# Side-Chain Swaps in a Minibinder Against a Bacterial Four-Helix Bundle Protein

The target was a bacterial four-helix bundle protein, or possibly one domain of it: MNQQQNPKESDWKQFRKMVPGLRERYLEETIPYIQDVLNDKNRTPTQRFWDTYKKMEKTGRILEDCLDGHSRSKMEMYMSLMFRYGLLKDEDLKHFSEELQDNLQRIRGFWER

The starting binder, which served as the first template: NKKVKKMFKKIVKKVKKDVKKLRKKYEKSDDKDEDALEEFKEKIRVAFEFYAVKLIQESNELGVSPEKMDELLDKLFELRDEALSQ

The two are predicted to dock like this:
Amino acid sequence: MNQQQNPKESDWKQFRKMVPGLRERYLEETIPYIQDVLNDKNRTPTQRFWDTYKKMEKTGRILEDCLDGHSRSKMEMYMSLMFRYGLLKDEDLKHFSEELQDNLQRIRGFWER
Amino acid sequence: NKKVKKMFKKIVKKVKKDVKKLRKKYEKSDDKDEDALEEFKEKIRVAFEFYAVKLIQESNELGVSPEKMDELLDKLFELRDEALSQ
């Protein structure tokens, strides 16, 4: 569906300002789980290497899907995905317009179905 | 409302097309281990996430009530669950 709805300028500016911090916070939270796989004594050395590789690749795809090459017209789609994956948290939403907060919160109720 | 029904049918048509494309790509892949299956399912979830955002945006444009919007979202996510169960 081709929709050319741009976000409010204040929401767009806020989003762009937050992105570097969201990336770093997500990585800080995720790296320990990658380390757990790498250090898992219940895995063979072959399993530790390739499972770690796959975990890092999955993390990289999430970063690319959420944070890479942002389009202003798709900002809300990226934010919804970031919210579902945990890159964007409830406290982060308080910095955005009420309309944007309402839209994102509406979708969240359906994830838990 | 005729406009709302047309909008929703268009969204459903597009998401079904995208899911069919994802499924075809998965079924033709060489390696179908558990990780590949979960990646395929996640791509389906992402597709429905994006169309849920589009549904909300177009519903707001048409002045759809919150109750009707939730009803349409219910139907969209039922389709997601059906797609994931296949």

All structures and binding effects here were computed rather than measured, and they may be mistaken.

1. The mutant Lys14Leu/Glu49Gly showed enhanced predicted binding. Glu49 had hydrogen-bonded to the target's Ser80 and formed a salt bridge with its Arg84, whereas glycine only grazed its Phe110 and Trp111. Binder residues Phe48, Ala52 and Leu76 now met Phe110, while Leu73 and Asp74 left it and Glu39 lost its salt bridge to the target's Arg61. Removing the side chain may have let the helices settle differently around Phe110, although position 14, which made no lasting target contact, could also have contributed. This mutant became the template.

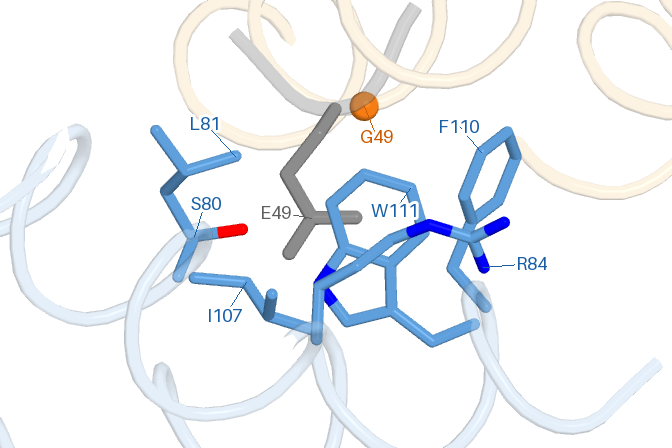
Glu49Gly near the target's Ser80, Arg84, Phe110 and Trp111, with the old side chain in gray, the new residue in orange and target residues in blue. These views use one predicted model apiece and draw its polar contacts as dashes; the discussion ignores those that don't recur across predictions.

2. The predicted effect of Gly49Ala/Lys54Gln on binding was negative. Alanine's methyl group rested against the target's Trp111, and the binder's Arg45 lost its packing with the target's Arg84. Position 54 made only glancing contacts before and after. Even a methyl group at 49 may have disturbed the close approach of the helix, but the swaps were not tested separately. The template was kept.

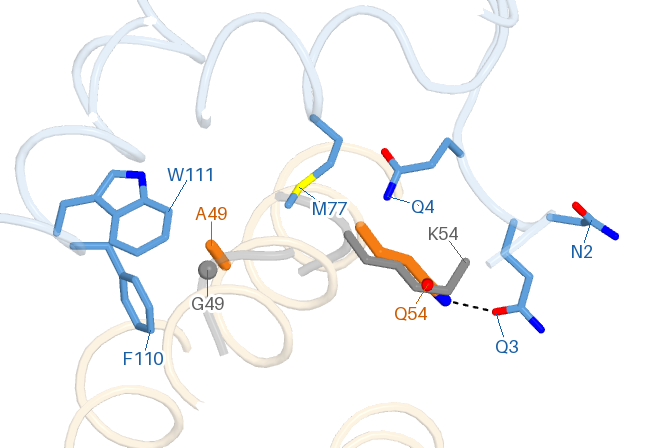
Gly49Ala and Lys54Gln with the target's Asn2, Gln3, Gln4, Met77, Phe110 and Trp111.

3. For modelled binding, Glu42Tyr/Gln57Ser was very harmful. Glu42 had formed a salt bridge with the target's Arg84 and both hydrogen-bonded to and lain against its Tyr85. Gln57 had hydrogen-bonded to the target's Glu76. The mutant could not be placed reliably on the target, so its contacts were unknown, but tyrosine lacks the charge for a salt bridge and serine has less reach than glutamine. The template stood.

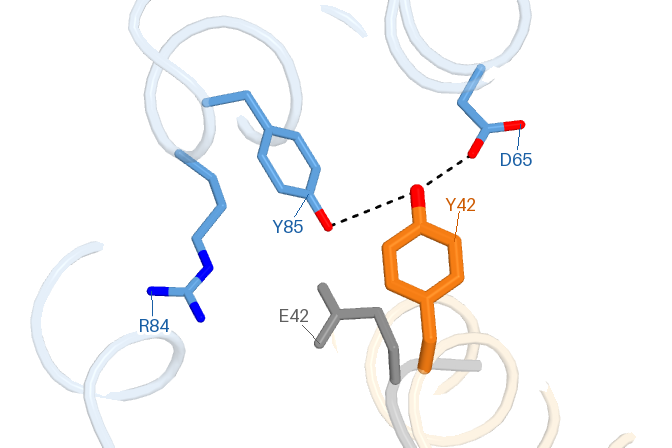
Glu42Tyr with the target's Asp65, Arg84 and Tyr85.

4. Arg45Lys/Phe48Arg sharply lowered predicted affinity. Arg45 had lain against the target's Arg84 despite their like charges, as the flat ends of arginines can. Lysine kept the nearby positive charge without the packing. At 48, arginine scarcely reached the target's Phe110, which phenylalanine had contacted well. Either loss could have mattered, and both swaps were dropped.

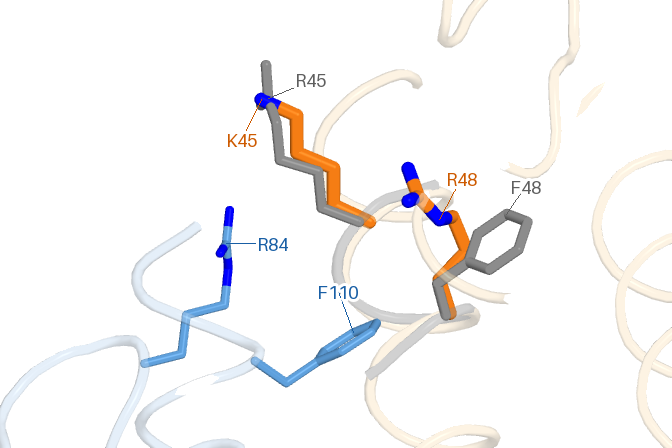
Arg45Lys and Phe48Arg with the target's Arg84 and Phe110.

5. With Lys10Ser/Phe48Met, the binder was predicted to hold the target less firmly. Lys10 had only brushed the target's Met1, and serine made no lasting contact. Met48 still lay against the target's Phe110, so the contacts did not readily explain the decline. Together with the arginine swap, the result suggested that a rigid aromatic ring suited position 48 better than a flexible chain. The template was unchanged.

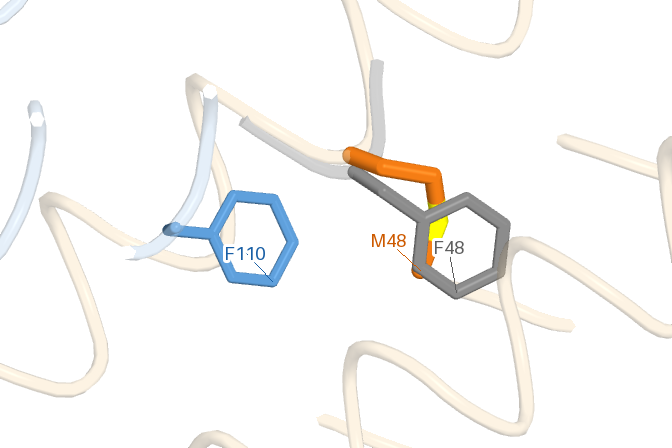
Phe48Met beside the target's Phe110.

6. The mutant Phe50Asn/Glu61Gln showed enhanced binding in the prediction. Phe50 had rested on the target's Met77 and Leu81, whereas asparagine merely skimmed Met77. Position 61 stayed at the fringe of the target's Gln5. Elsewhere, the binder's Glu39 regained its salt bridge to the target's Arg61, and Arg45 lost its packing. Giving up hydrophobic contact is not an obvious route to improvement, but the ring was evidently dispensable in this pairing. This mutant became the template.

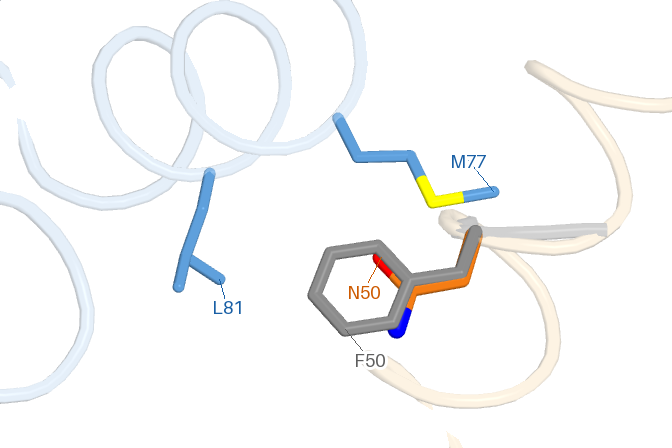
Phe50Asn with the target's Met77 and Leu81.

7. The computed effect of Gln57Phe/Leu73Met on binding was strongly negative. In the template, Gln57 hydrogen-bonded to the target's Glu76 and Leu73 leaned on its Arg106. No trustworthy arrangement of the complex emerged. Like the earlier serine, phenylalanine may have been a poor substitute for a long polar side chain beside a carboxylate, though the methionine could also have been responsible. Neither swap was retained.

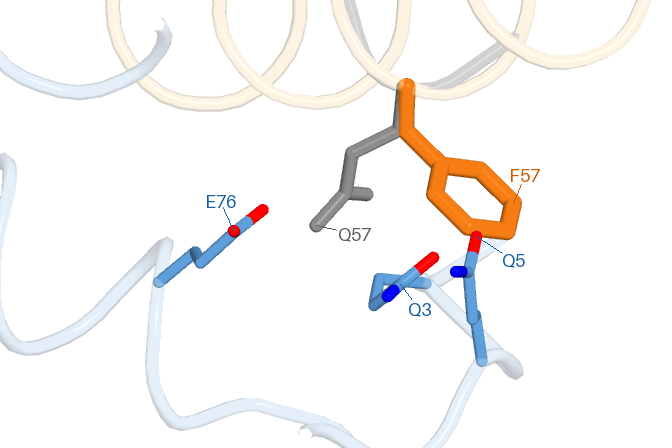
Gln57Phe, laid onto the template's pose, with the target's Gln3, Gln5 and Glu76.

8. For predicted binding, Glu42Asp/Asp74Ser was very harmful. Aspartate preserved the interactions of Glu42 with the target's Arg84 and Tyr85, but Ser74 could not maintain the salt bridge from Asp74 to the target's Arg113. That lost charge pair was the most visible explanation, although the shorter side chain at 42 might also have strained the fit. New contacts from the binder's Arg45 and Arg80 did not compensate, and the template was kept.

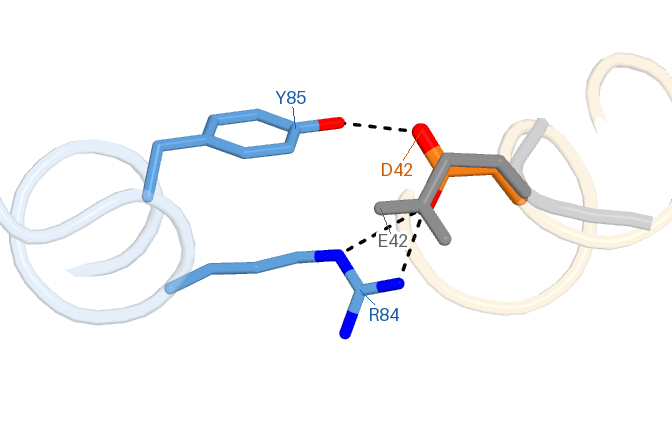
Glu42Asp with the target's Arg84 and Tyr85.

9. Glu42Leu/Lys54Val greatly lowered the expected affinity, and the binder's position on the target became uncertain. Leucine could offer neither a charge to the target's Arg84 nor a hydrogen bond to its Tyr85. The binder's Lys54 had no lasting target contact to lose, which pointed toward position 42, although valine is also less favorable in a helix. The template stood.

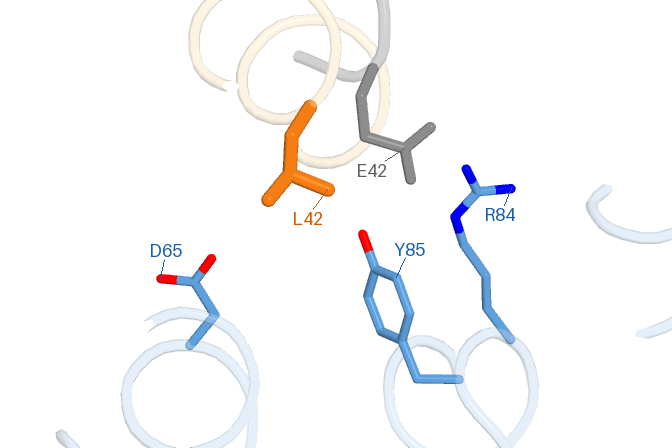
Glu42Leu with the target's Asp65, Arg84 and Tyr85.

10. With Pro66Phe/Leu76His, the binder held the target far less firmly in the model. Pro66 had been in marginal contact with the target's Arg106, while Leu76 lay against its Phe110. The mutant gave no dependable binding geometry. Polar histidine may have spoiled the hydrophobic surface facing Phe110, or replacing proline may have altered the start of the third helix. Both swaps were discarded.

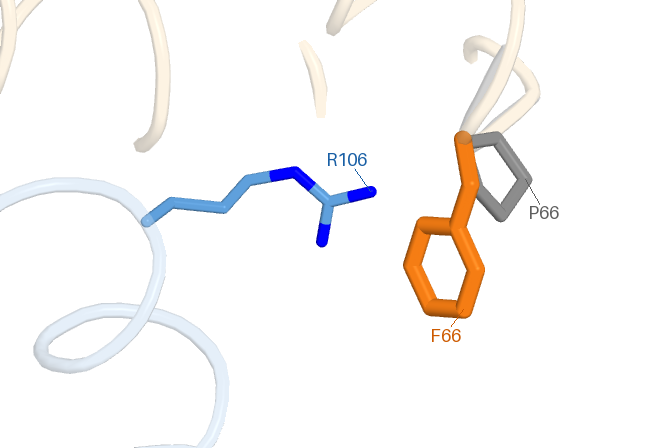
Pro66Phe, laid onto the template's pose, beside the target's Arg106.

11. The mutant Ala52Pro/Asp74Pro showed greatly diminished predicted binding. Pro52 kept alanine's contact with the target's Phe110 and also reached its Ile107, but Pro74 gave up the salt bridge to its Arg113. The binder's Asn60 lost a hydrogen bond to the target's Asn103, and other contacts shifted along the second helix. Proline cannot donate a backbone hydrogen bond, so distortion of both helices was a plausible cause. The template was unchanged.

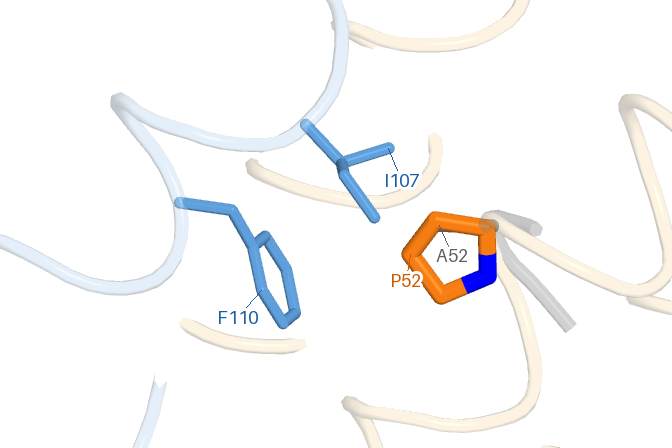
Ala52Pro with the target's Ile107 and Phe110.

12. The predicted effect of Asp35Asn/Val53Ala on binding was strongly negative. Neutral asparagine lost the salt bridge from Asp35 to the target's Lys54. Val53 had nestled among the target's Glu76, Met77 and Ile107, whereas alanine hardly reached Ile107, and the hydrogen bond from the binder's Gln57 also disappeared. Both the missing charge and an underfilled pocket could have contributed. Neither swap was carried forward.

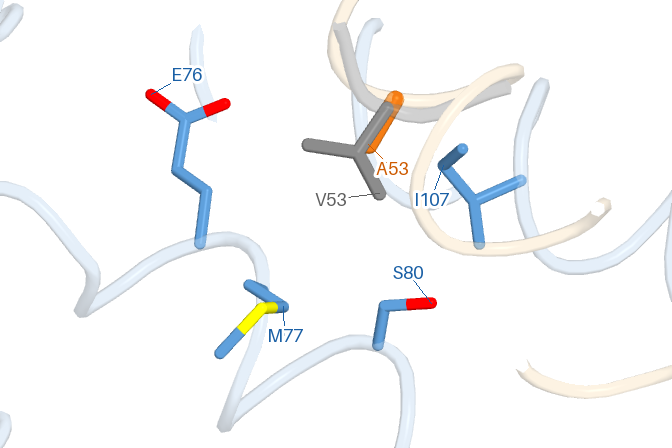
Val53Ala with the target's Glu76, Met77, Ser80 and Ile107.

13. For modelled binding, Met69Leu/Phe77Ala was beneficial. Leucine preserved methionine's contact with the target's Arg106. Ala77 still touched the target's Arg113 but no longer its Phe110, which the binder's Leu73 now met in place of Arg106. The binder's Arg80 gained a hydrogen bond to the backbone of Arg113, and Arg45 recovered its packing, while Gln57 lost its hydrogen bond. Removing the ring may have let the third helix seat better, though leucine's share was unknown. This mutant became the template.

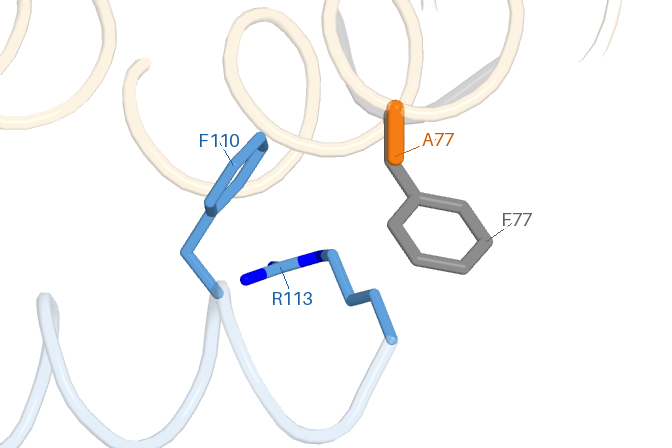
Phe77Ala with the target's Phe110 and Arg113.

14. Asp70Thr/Arg80Glu lowered predicted affinity. Asp70 had formed salt bridges with the target's Arg106 and Arg113, whereas threonine managed only a hydrogen bond to Arg106. Glu80 lost arginine's hydrogen bond to the Arg113 backbone and just grazed the target's Phe110. This basic patch apparently favored a charged partner at 70, a hydrogen-bond donor at 80, or both. The template was kept.

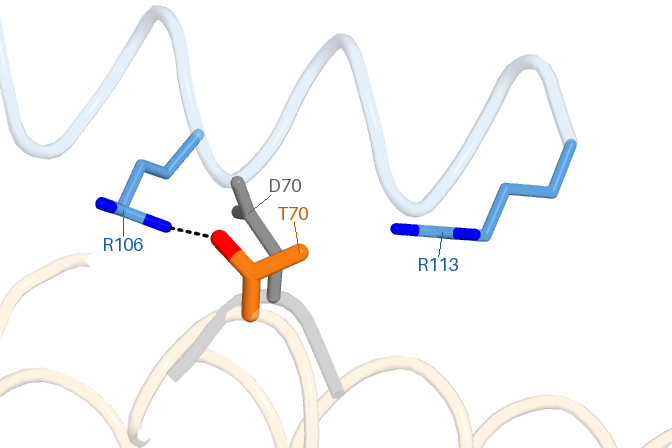
Asp70Thr with the target's Arg106 and Arg113.

15. With Val53Lys/Asp70Glu, the binder was predicted to hold the target much less firmly. Glu70 kept aspartate's salt bridges. Lys53 gained one with the target's Glu76 but lost contact with its Met77, and the binder's Ile56 and Asn60 both disengaged from the target's Asn103. With the alanine result, this suggested that the pocket at 53 suited a compact hydrophobic side chain of about valine's size. The template stood.

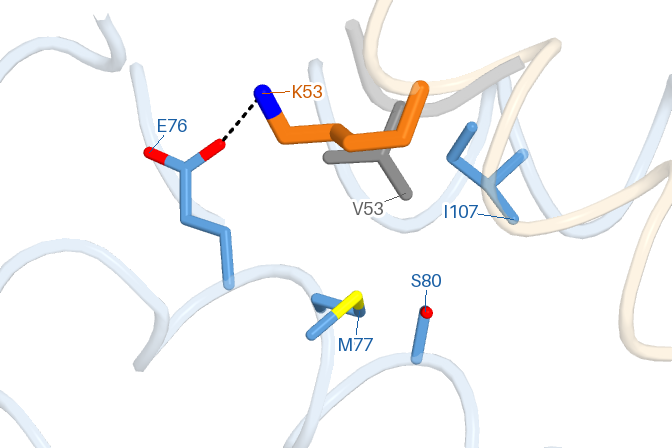
Val53Lys with the target's Glu76, Met77, Ser80 and Ile107.

16. The mutant Glu42Thr/Arg80Tyr showed greatly diminished computed binding. Threonine lost glutamate's salt bridge and hydrogen bond, only brushing the target's Asp65 and Tyr85. Tyr80 traded the hydrogen bond to the target's Arg113 backbone for contact with its Trp111. Every replacement of Glu42, even aspartate, had fared badly, suggesting that both charge and length mattered, although each came with a second swap. These swaps were also dropped.

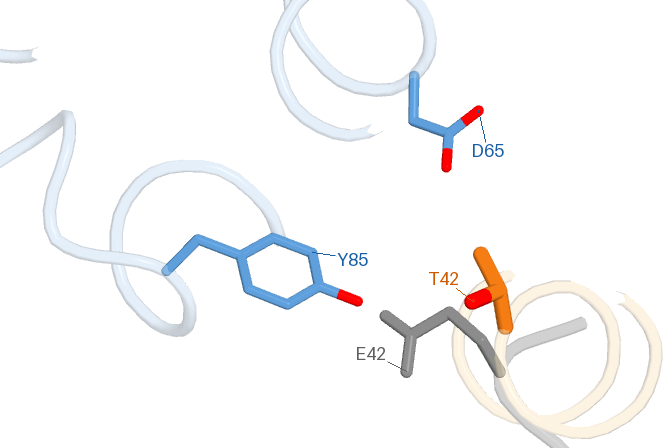
Glu42Thr with the target's Asp65 and Tyr85, the template laid onto the mutant's pose.

The best design was mutant 13, which carried Lys14Leu, Glu49Gly, Phe50Asn, Glu61Gln, Met69Leu and Phe77Ala. It was predicted to bind far better than the starting binder, with a confidently modelled interface.

Its sequence: NKKVKKMFKKIVKLVKKDVKKLRKKYEKSDDKDEDALEEFKEKIRVAFGNYAVKLIQESNQLGVSPEKLDELLDKLAELRDEALSQ

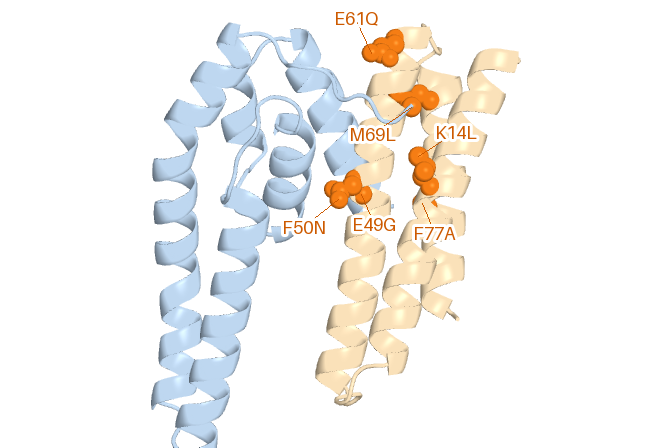
The final complex, with the target in pale blue, the binder in pale orange and the side chains that differ from the start as orange spheres.

For this target, the predictions favored a hydrophobic center on the binder's second and third helices. Phe48, Ala52, Leu73 and Leu76 gathered around the target's Phe110, while Val46 met its Leu81, Val53 fitted against its Met77 and Ile107, and Ile56 and Leu69 lay along its Arg106. Around this center they favored binder acids facing target bases: Asp35 toward Lys54, Glu42 toward Arg84 and neighboring Tyr85, Asp70 toward Arg106 and Arg113, and Asp74 toward Arg113. The binder's Arg45 rested against the target's Arg84, and Asn60, Gln61 and Arg80 supplied hydrogen bonds to the target's Asn103, Gln5 and Arg113 backbone, respectively.

Because the swaps came in pairs, the preference at any one position remained an inference. Overall, the predictions favored smaller residues at binder positions 49, 50 and 77. They disfavored neutralizing the interface acids, shortening Glu42, replacing Phe48, shrinking or charging Val53, making Leu76 polar, and placing proline within the binding helices.